Changing a nanobody against a bacterial ferredoxin

The starting design is a 120-residue nanobody that sits with all three of its binding loops, the CDRs, against a ferredoxin from Pseudomonadota. Every structure and outcome described here is a computed prediction, untested by experiment.

Target sequence: MYIILTSKSDEYDARPDNGISPVETYAYYFYGKKKADFTIAEVAADGSRVSIVECGDNGQTNSVPIKFFEKFATVEEARQELKQLVTFGTIDTRLEKVAATTS

Starting design: EVQLLESGGGEVQPGGSLRLSCAASGFLFRSKNMSWYRQAPGKQREWVSEIDFLGNALYAESVKGRFTISRDNAKNTLYLQMSSLRAEDTAVYYCAKRTGGSTDPSDFHWGQGTLVTVKP

Folding the sequences together gives this model.
């Protein structure tokens, strides 16, 4: 099963635990400015959690169980959700697939 | 479990104002686009407004300039501020969330609705 992790620029970062494996990451641009990252990730177990790390002065971290994430049977279904999420009237938006990061 | 609960409906005179609320739970509200629909007696449910996860708004032509959609992600709440209300705005108002990438309204999550009555 697959989920979508959303990190919104300058607001929060979604960080999966070890039971969640990133598959694809997209940068979301709104009128040429990056506003979010979307990561399609594979979930191995229902007990997994995602940490939502707030940016700025608050600095809070909230652990969110996987049951709050909409689940997709395939990567393609998750891609279709992303396309619909960012298709909003005639607004200038773009998804750009991000190359894998090496350490 | 996804739950949506509308409130704030009531009776109002023509030209009046109301603010509807939709309390959301069971999903990551802050990352989802949200919509308002309405259904007048004897009519099909019609789209009223939508707000994306960034806060950008779209409106049906019939309500543009009179209704304002907004969201409070800290409170998991969607709002619809209605102004300059008319008799034709009388309807049950619903908030909605899409499911699994579906564009079919029969697959959306719907609240129970809140009745708005604009007295003649």
């Amino acid at each position: 099963m697959y989920i979508i992790l959303t990190s919104k620029s300058d607001e929060y970062d979604a960080r999966p635990d070890n039971g969640i494996s990133p598959v694809e990451t997209y940068a979301y641009y709104f009128y040429g400015k990056k506003k979010a990252d979307f990561t399609i990730a594979e979930v191995a177990a229902d007990g997994s959690r995602v940490s939502i790390v707030e940016c700025g002065d608050n600095g809070q971290t909230n652990s969110v169980p996987i049951k709050f994430f909409e689940k997709f049977a395939t990567v393609e279904e998750a891609r279709q959700e992303l396309k619909q999420l960012v298709t909003f009237g005639t607004i200038d938006t773009r998804l750009e697939k991000v190359a894998a990061t090496t350490s | 479990e996804v739950q949506l609960l509308e409130s704030g409906g009531g009776e109002v005179q023509p030209g009046g104002s109301l603010r509807l609320s939709c309390a959301a739970s069971g999903f990551l509200f802050r990352s989802k686009n949200m919509s308002w629909y309405r259904q007048a007696p004897g009519k099909q449910r019609e789209w009223v407004s939508e707000i994306d996860f960034l806060g950008n708004a779209l409106y049906a032509e019939s309500v543009k300039g009179r209704f304002t959609i907004s969201r409070d992600n800290a409170k998991n709440t969607l709002y619809l501020q209605m102004s300059s209300l008319r008799a034709e705005d009388t309807a049950v108002y619903y908030c909605a969330k899409r499911t699994g990438g579906s564009t079919d309204p029969s697959d959306f999550h719907w609240g129970q609705g809140t009745l708005v009555t604009v007295k003649p």

Numbering runs sequentially along each chain, not by an antibody scheme. In CDR1, binder R30 forms a salt bridge with target E54, and N33 hydrogen-bonds to the backbone of target L85. CDR2 supplies a largely hydrophobic face: F53 nestles among target Y28, A36, F38 and L85, while nearby residues surround target F88. CDR3 meets an acidic patch, target E70 and E81. Each candidate is made from the working design, the best so far, which is initially the starting design.

Applied together, N33A and G101R are predicted to strongly disfavor binding. Alanine cannot make the side-chain hydrogen bond to target L85, and arginine replaces a flexible glycine whose backbone bonds to target E81. No reliable bound structure emerges, and either change could be responsible.

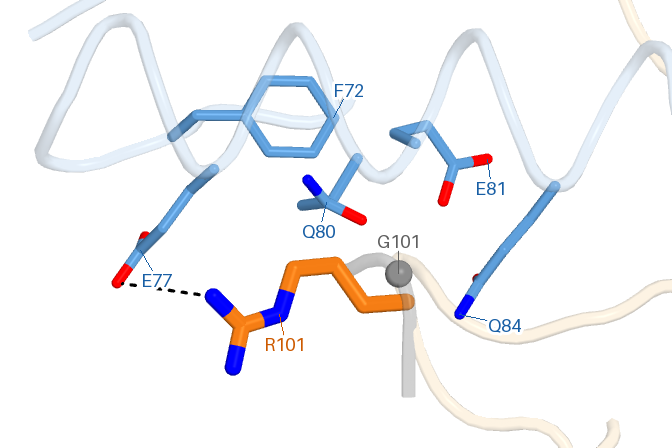
G101R beside target F72, E81 and Q84, with the old side chain gray, the new one orange and target residues blue. The close-ups each come from a single predicted structure, whose polar contacts are dashed; the discussion ignores those that don't recur across predictions.

With R30I and S102R in place, predicted binding is stronger than for the working design, and both are carried forward. Binder I30 stays against target Y12 and adds a backbone hydrogen bond to it, but the salt bridge to target E54 goes, as does one from binder K32 to target E81. Binder residue 102 makes no lasting contact before or after, so the contacts do not readily explain the gain.

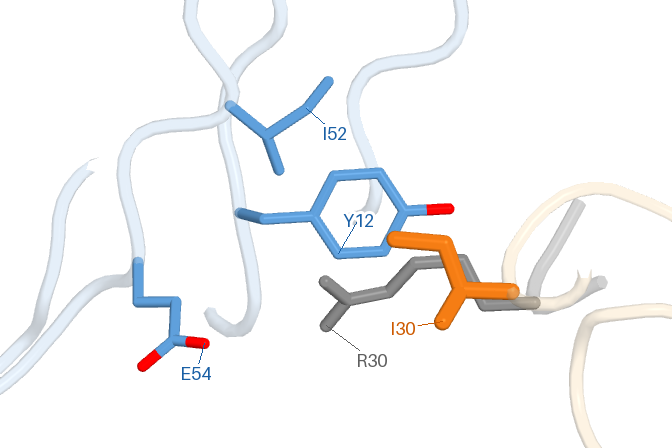
R30I with target Y12, I52 and E54.

Against the working design, I30F likely ties on predicted binding and is not kept. The ring touches target I52 as well as Y12, and binder L28 gains contact with target F68, but the backbone bond to Y12 disappears. These effects may cancel.

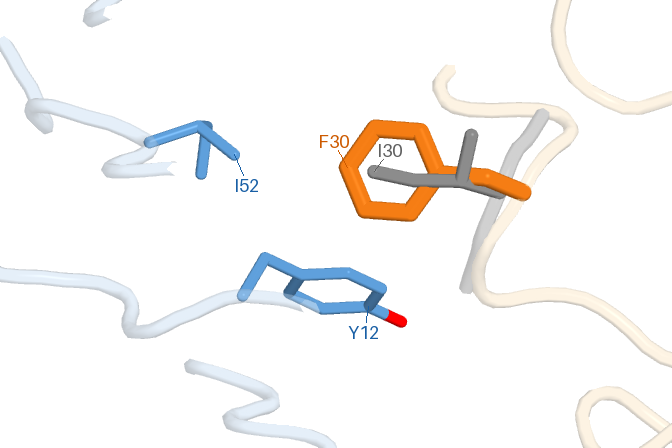
I30F next to target Y12 and I52.

The combination of L28V, K32R and L58Q is predicted to disfavor binding and is dropped. Yet contacts are added: binder V28 leans on target F68, R32 pairs with target E81, and Q58 bonds to the backbone of target F88 and reaches I91. Stripping water from polar groups may cost more than the new bonds repay, but the cause is unresolved.

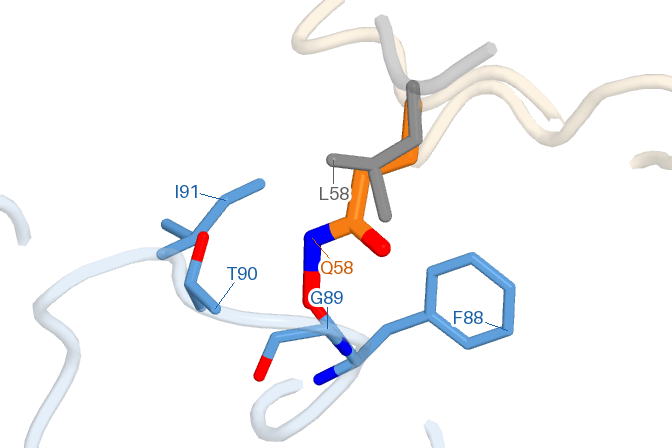
L58Q along target F88, G89, T90 and I91.

With N33T alone, modelled binding is far weaker. Asparagine both rests on target L85 and bonds to its backbone, whereas the threonine candidate cannot be placed with confidence. Threonine is also polar, but it is shorter and branched, so the bond probably depends on asparagine's reach and shape. N33 stays.

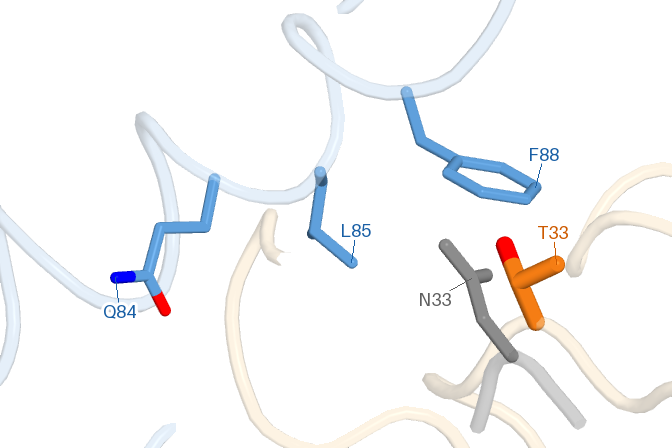
N33T near target Q84, L85 and F88.

Against the working design, N33S with F53H is expected to lose heavily on binding, and its position on the target is uncertain. Serine shortens the side chain that bonds to target L85, while histidine puts a more polar ring where phenylalanine meets target Y28, A36, F38 and L85. Both are plausible costs, and neither change is kept.

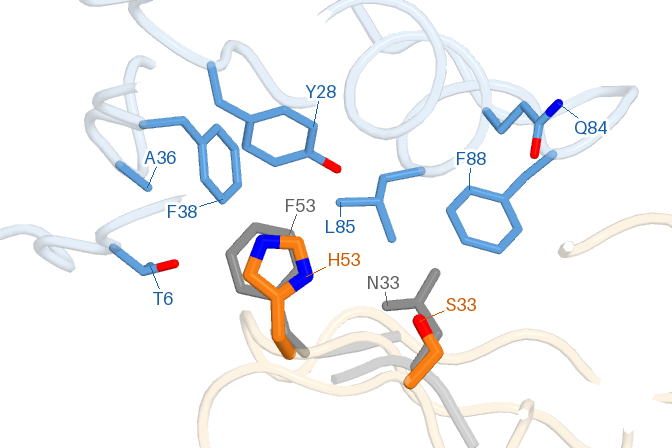
F53H and N33S among target Y28, A36, F38 and L85.

Applied to the working design, F27Y, S31T and G100P favor binding in the prediction, and all are adopted. Binder residue 27 still only grazes target F68, while T31 adds target Y12 to its contact with T6. P100 trades a backbone hydrogen bond to target E70 for close contact with target E70, F72 and E81. Nearby, binder G101 and T103 let go of target E81 and Q84, respectively. Proline may fill space and stiffen the loop, though its share of the gain is not isolated.

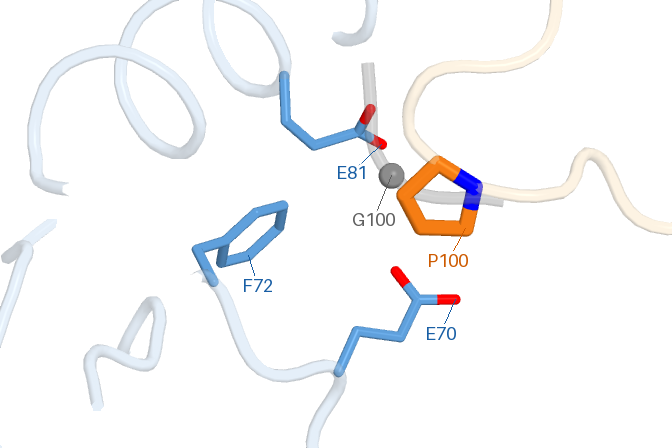
G100P facing target E70, F72 and E81.

With T103S in place, computed binding is about the same, and threonine is retained. Neither side chain holds a contact with the target in this design, which probably explains why removing a methyl group matters little.

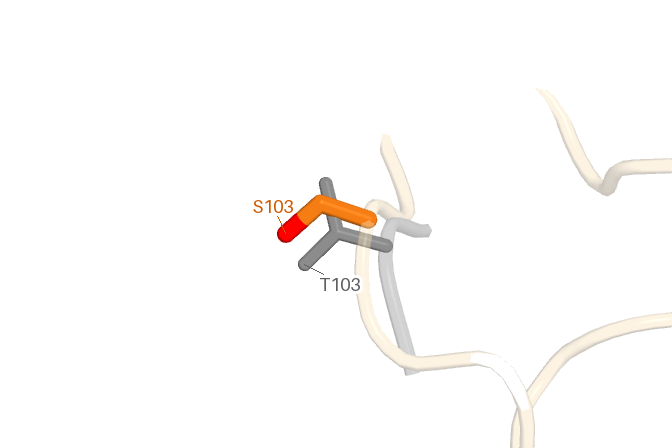
T103S, with no target residue close enough to draw.

The candidate carrying G26A and D52I likely loses by a wide margin on predicted binding and is set aside. Binder G26 only brushes target F68, and D52 lies against target F88. Isoleucine might seem a good neighbor for that ring, but its branching could crowd the site, or alanine could strain CDR1. There is no dependable structure to decide between them.

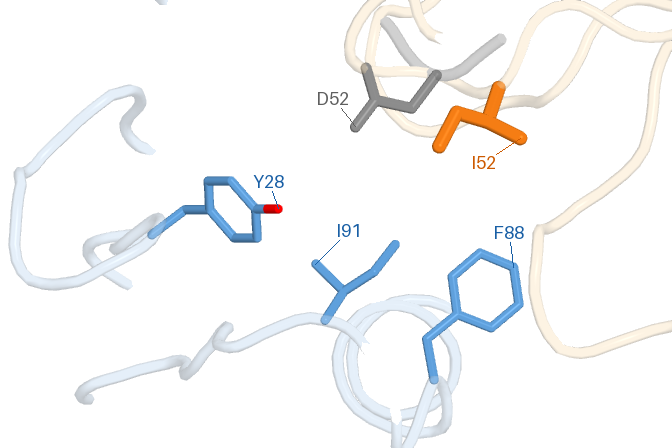
D52I near target Y28, F88 and I91.

Applied alone, K97H is predicted to sharply disfavor binding, leaving no well-defined complex. Lysine forms a salt bridge with target E70, whereas histidine is shorter and mostly uncharged at neutral pH. Losing that charge pair is the likely cause, and K97 stays.

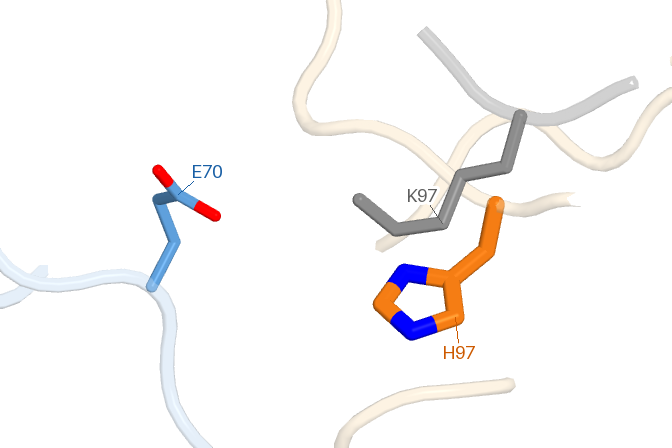
K97H opposite target E70.

With I30T, D52A and N56D in place, predicted binding is much weaker, so none is kept. Binder T30 leaves target Y12 for a backbone bond to target K8, and binder T31 loses Y12 too. A52 still touches target F88, but D56 gives it up and keeps only target F30. Poorer coverage of two aromatic rings, or a new charge beside a hydrophobic patch, could explain the drop.

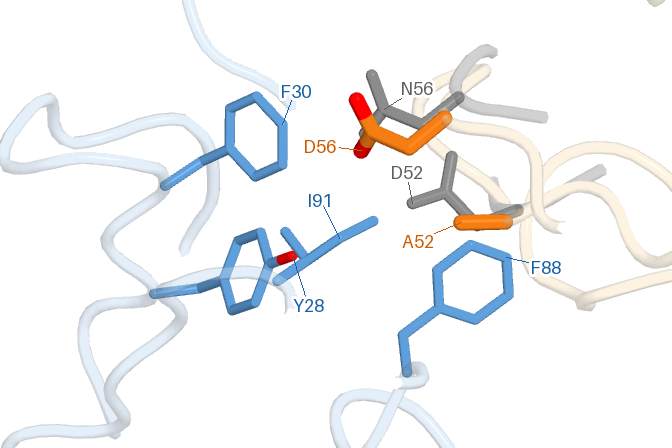
N56D and D52A with target Y28, F30, F88 and I91.

Against the working design, I30L, N33A and R98T together are expected to lose badly on binding, and are discarded. The replaced residues engage target Y12, L85, and E81 with Q84, respectively, and their replacements cannot be reliably located. Losing N33 fits the earlier results, but removing the R98 salt bridge to target E81 may also hurt.

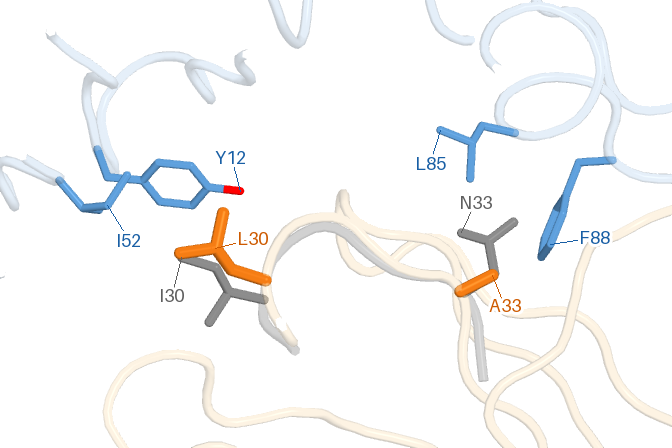
I30L and N33A with target Y12, I52, L85 and F88.

Together, Y27F, T31Y and P100G strongly disfavor modelled binding and are not adopted. Two changes restore starting residues, removing the proline that lies against target E70, F72 and E81. Earlier designs dock with F27 and G100, while this one has no convincing placement. Suspicion therefore falls on the bulky tyrosine, which may not fit where threonine meets target T6 and Y12.

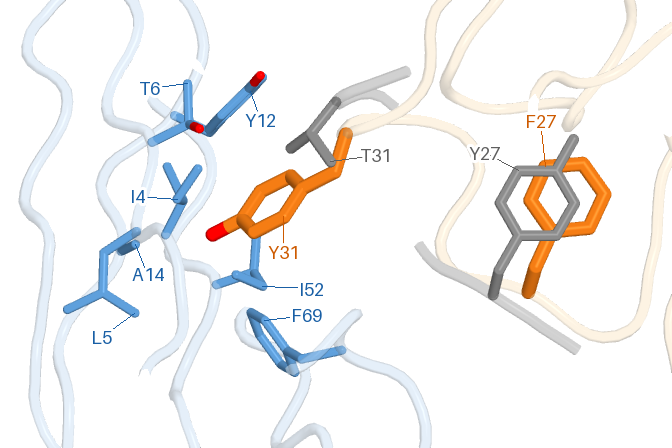
T31Y and Y27F near target T6, Y12, I52 and F69.

With D52Q and F53L in place, binding is predicted to be far weaker, and the working design stands. Glutamine lengthens the side chain beside target F88. Leucine remains hydrophobic but lacks the broad ring that meets target Y28 and F38. Shape may matter at both positions, although the new contacts are too uncertain to say.

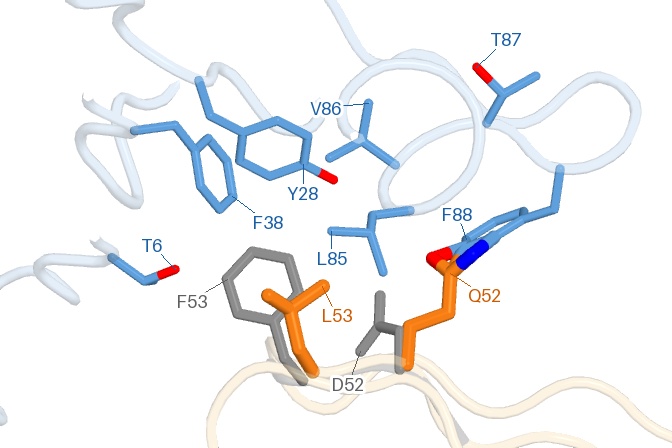
F53L and D52Q among target Y28, F38, L85 and F88.

Against the working design, I30R likely wins on predicted binding and is carried forward. Arginine restores the salt bridge to target E54 while still lying against target Y12. Binder L28 also gains target F68, and T31 loses Y12. This suggests that the earlier gain from R30I with S102R may have come from S102R, or that the preferred residue depends on neighbors that have since changed.

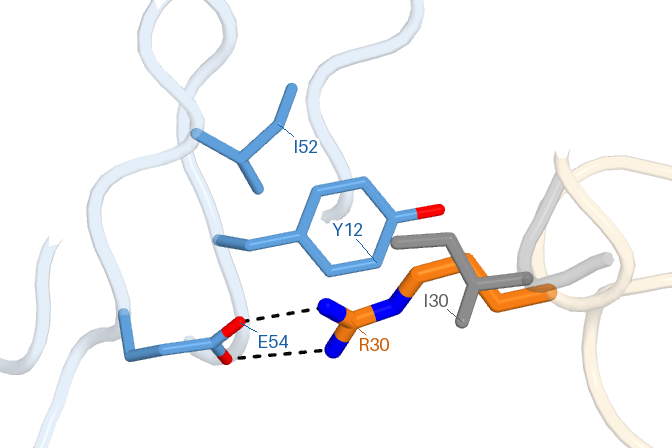
I30R with target Y12, I52 and E54.

Applied to the working design, F53S and A57D are predicted to greatly disfavor binding, and both are dropped. No trustworthy complex results. Serine would probably leave a gap among target Y28, A36, F38 and L85, while aspartate adds charge where alanine just skims target F88.

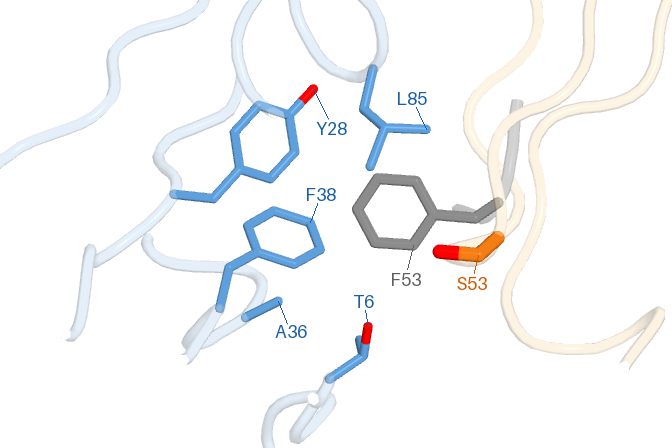
F53S among target T6, Y28, A36, F38 and L85.

The best design overall carries F27Y, S31T, G100P and S102R, with R30 restored. It is predicted to bind far better than the starting design, with moderate confidence in its interface.

Final design: EVQLLESGGGEVQPGGSLRLSCAASGYLFRTKNMSWYRQAPGKQREWVSEIDFLGNALYAESVKGRFTISRDNAKNTLYLQMSSLRAEDTAVYYCAKRTPGRTDPSDFHWGQGTLVTVKP

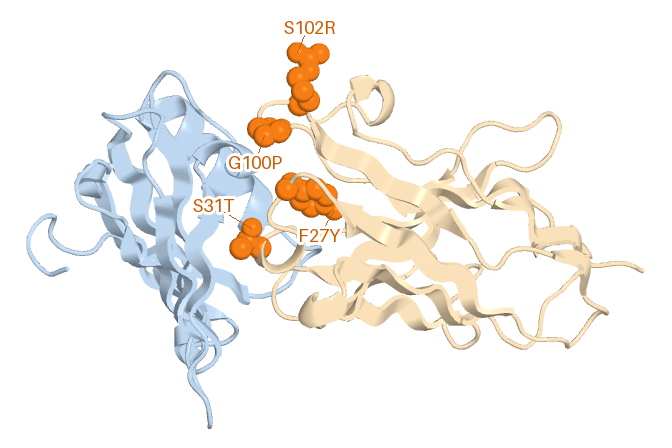
The final complex, with the target pale blue, the binder pale orange and side chains that differ from the start as orange spheres.

For this target, the predictions favor a hydrophobic CDR2 face supported by well-placed polar anchors. Single changes support asparagine at binder position 33 for the backbone of target L85, lysine at 97 for target E70, and, in the final setting, arginine at 30 for target Y12 and E54. Grouped changes point less firmly to phenylalanine at 53, D52 and N56 beside target F88, a small residue such as threonine at 31, and proline at 100. In the modelled interface, binder L54 and L58 extend the hydrophobic face, while K32 and R98 pair with target E70 and E81. The predictions argue against shortening N33 or K97, shrinking F53 or making it polar, putting bulk at 31, and adding acidic residues at 56 or 57.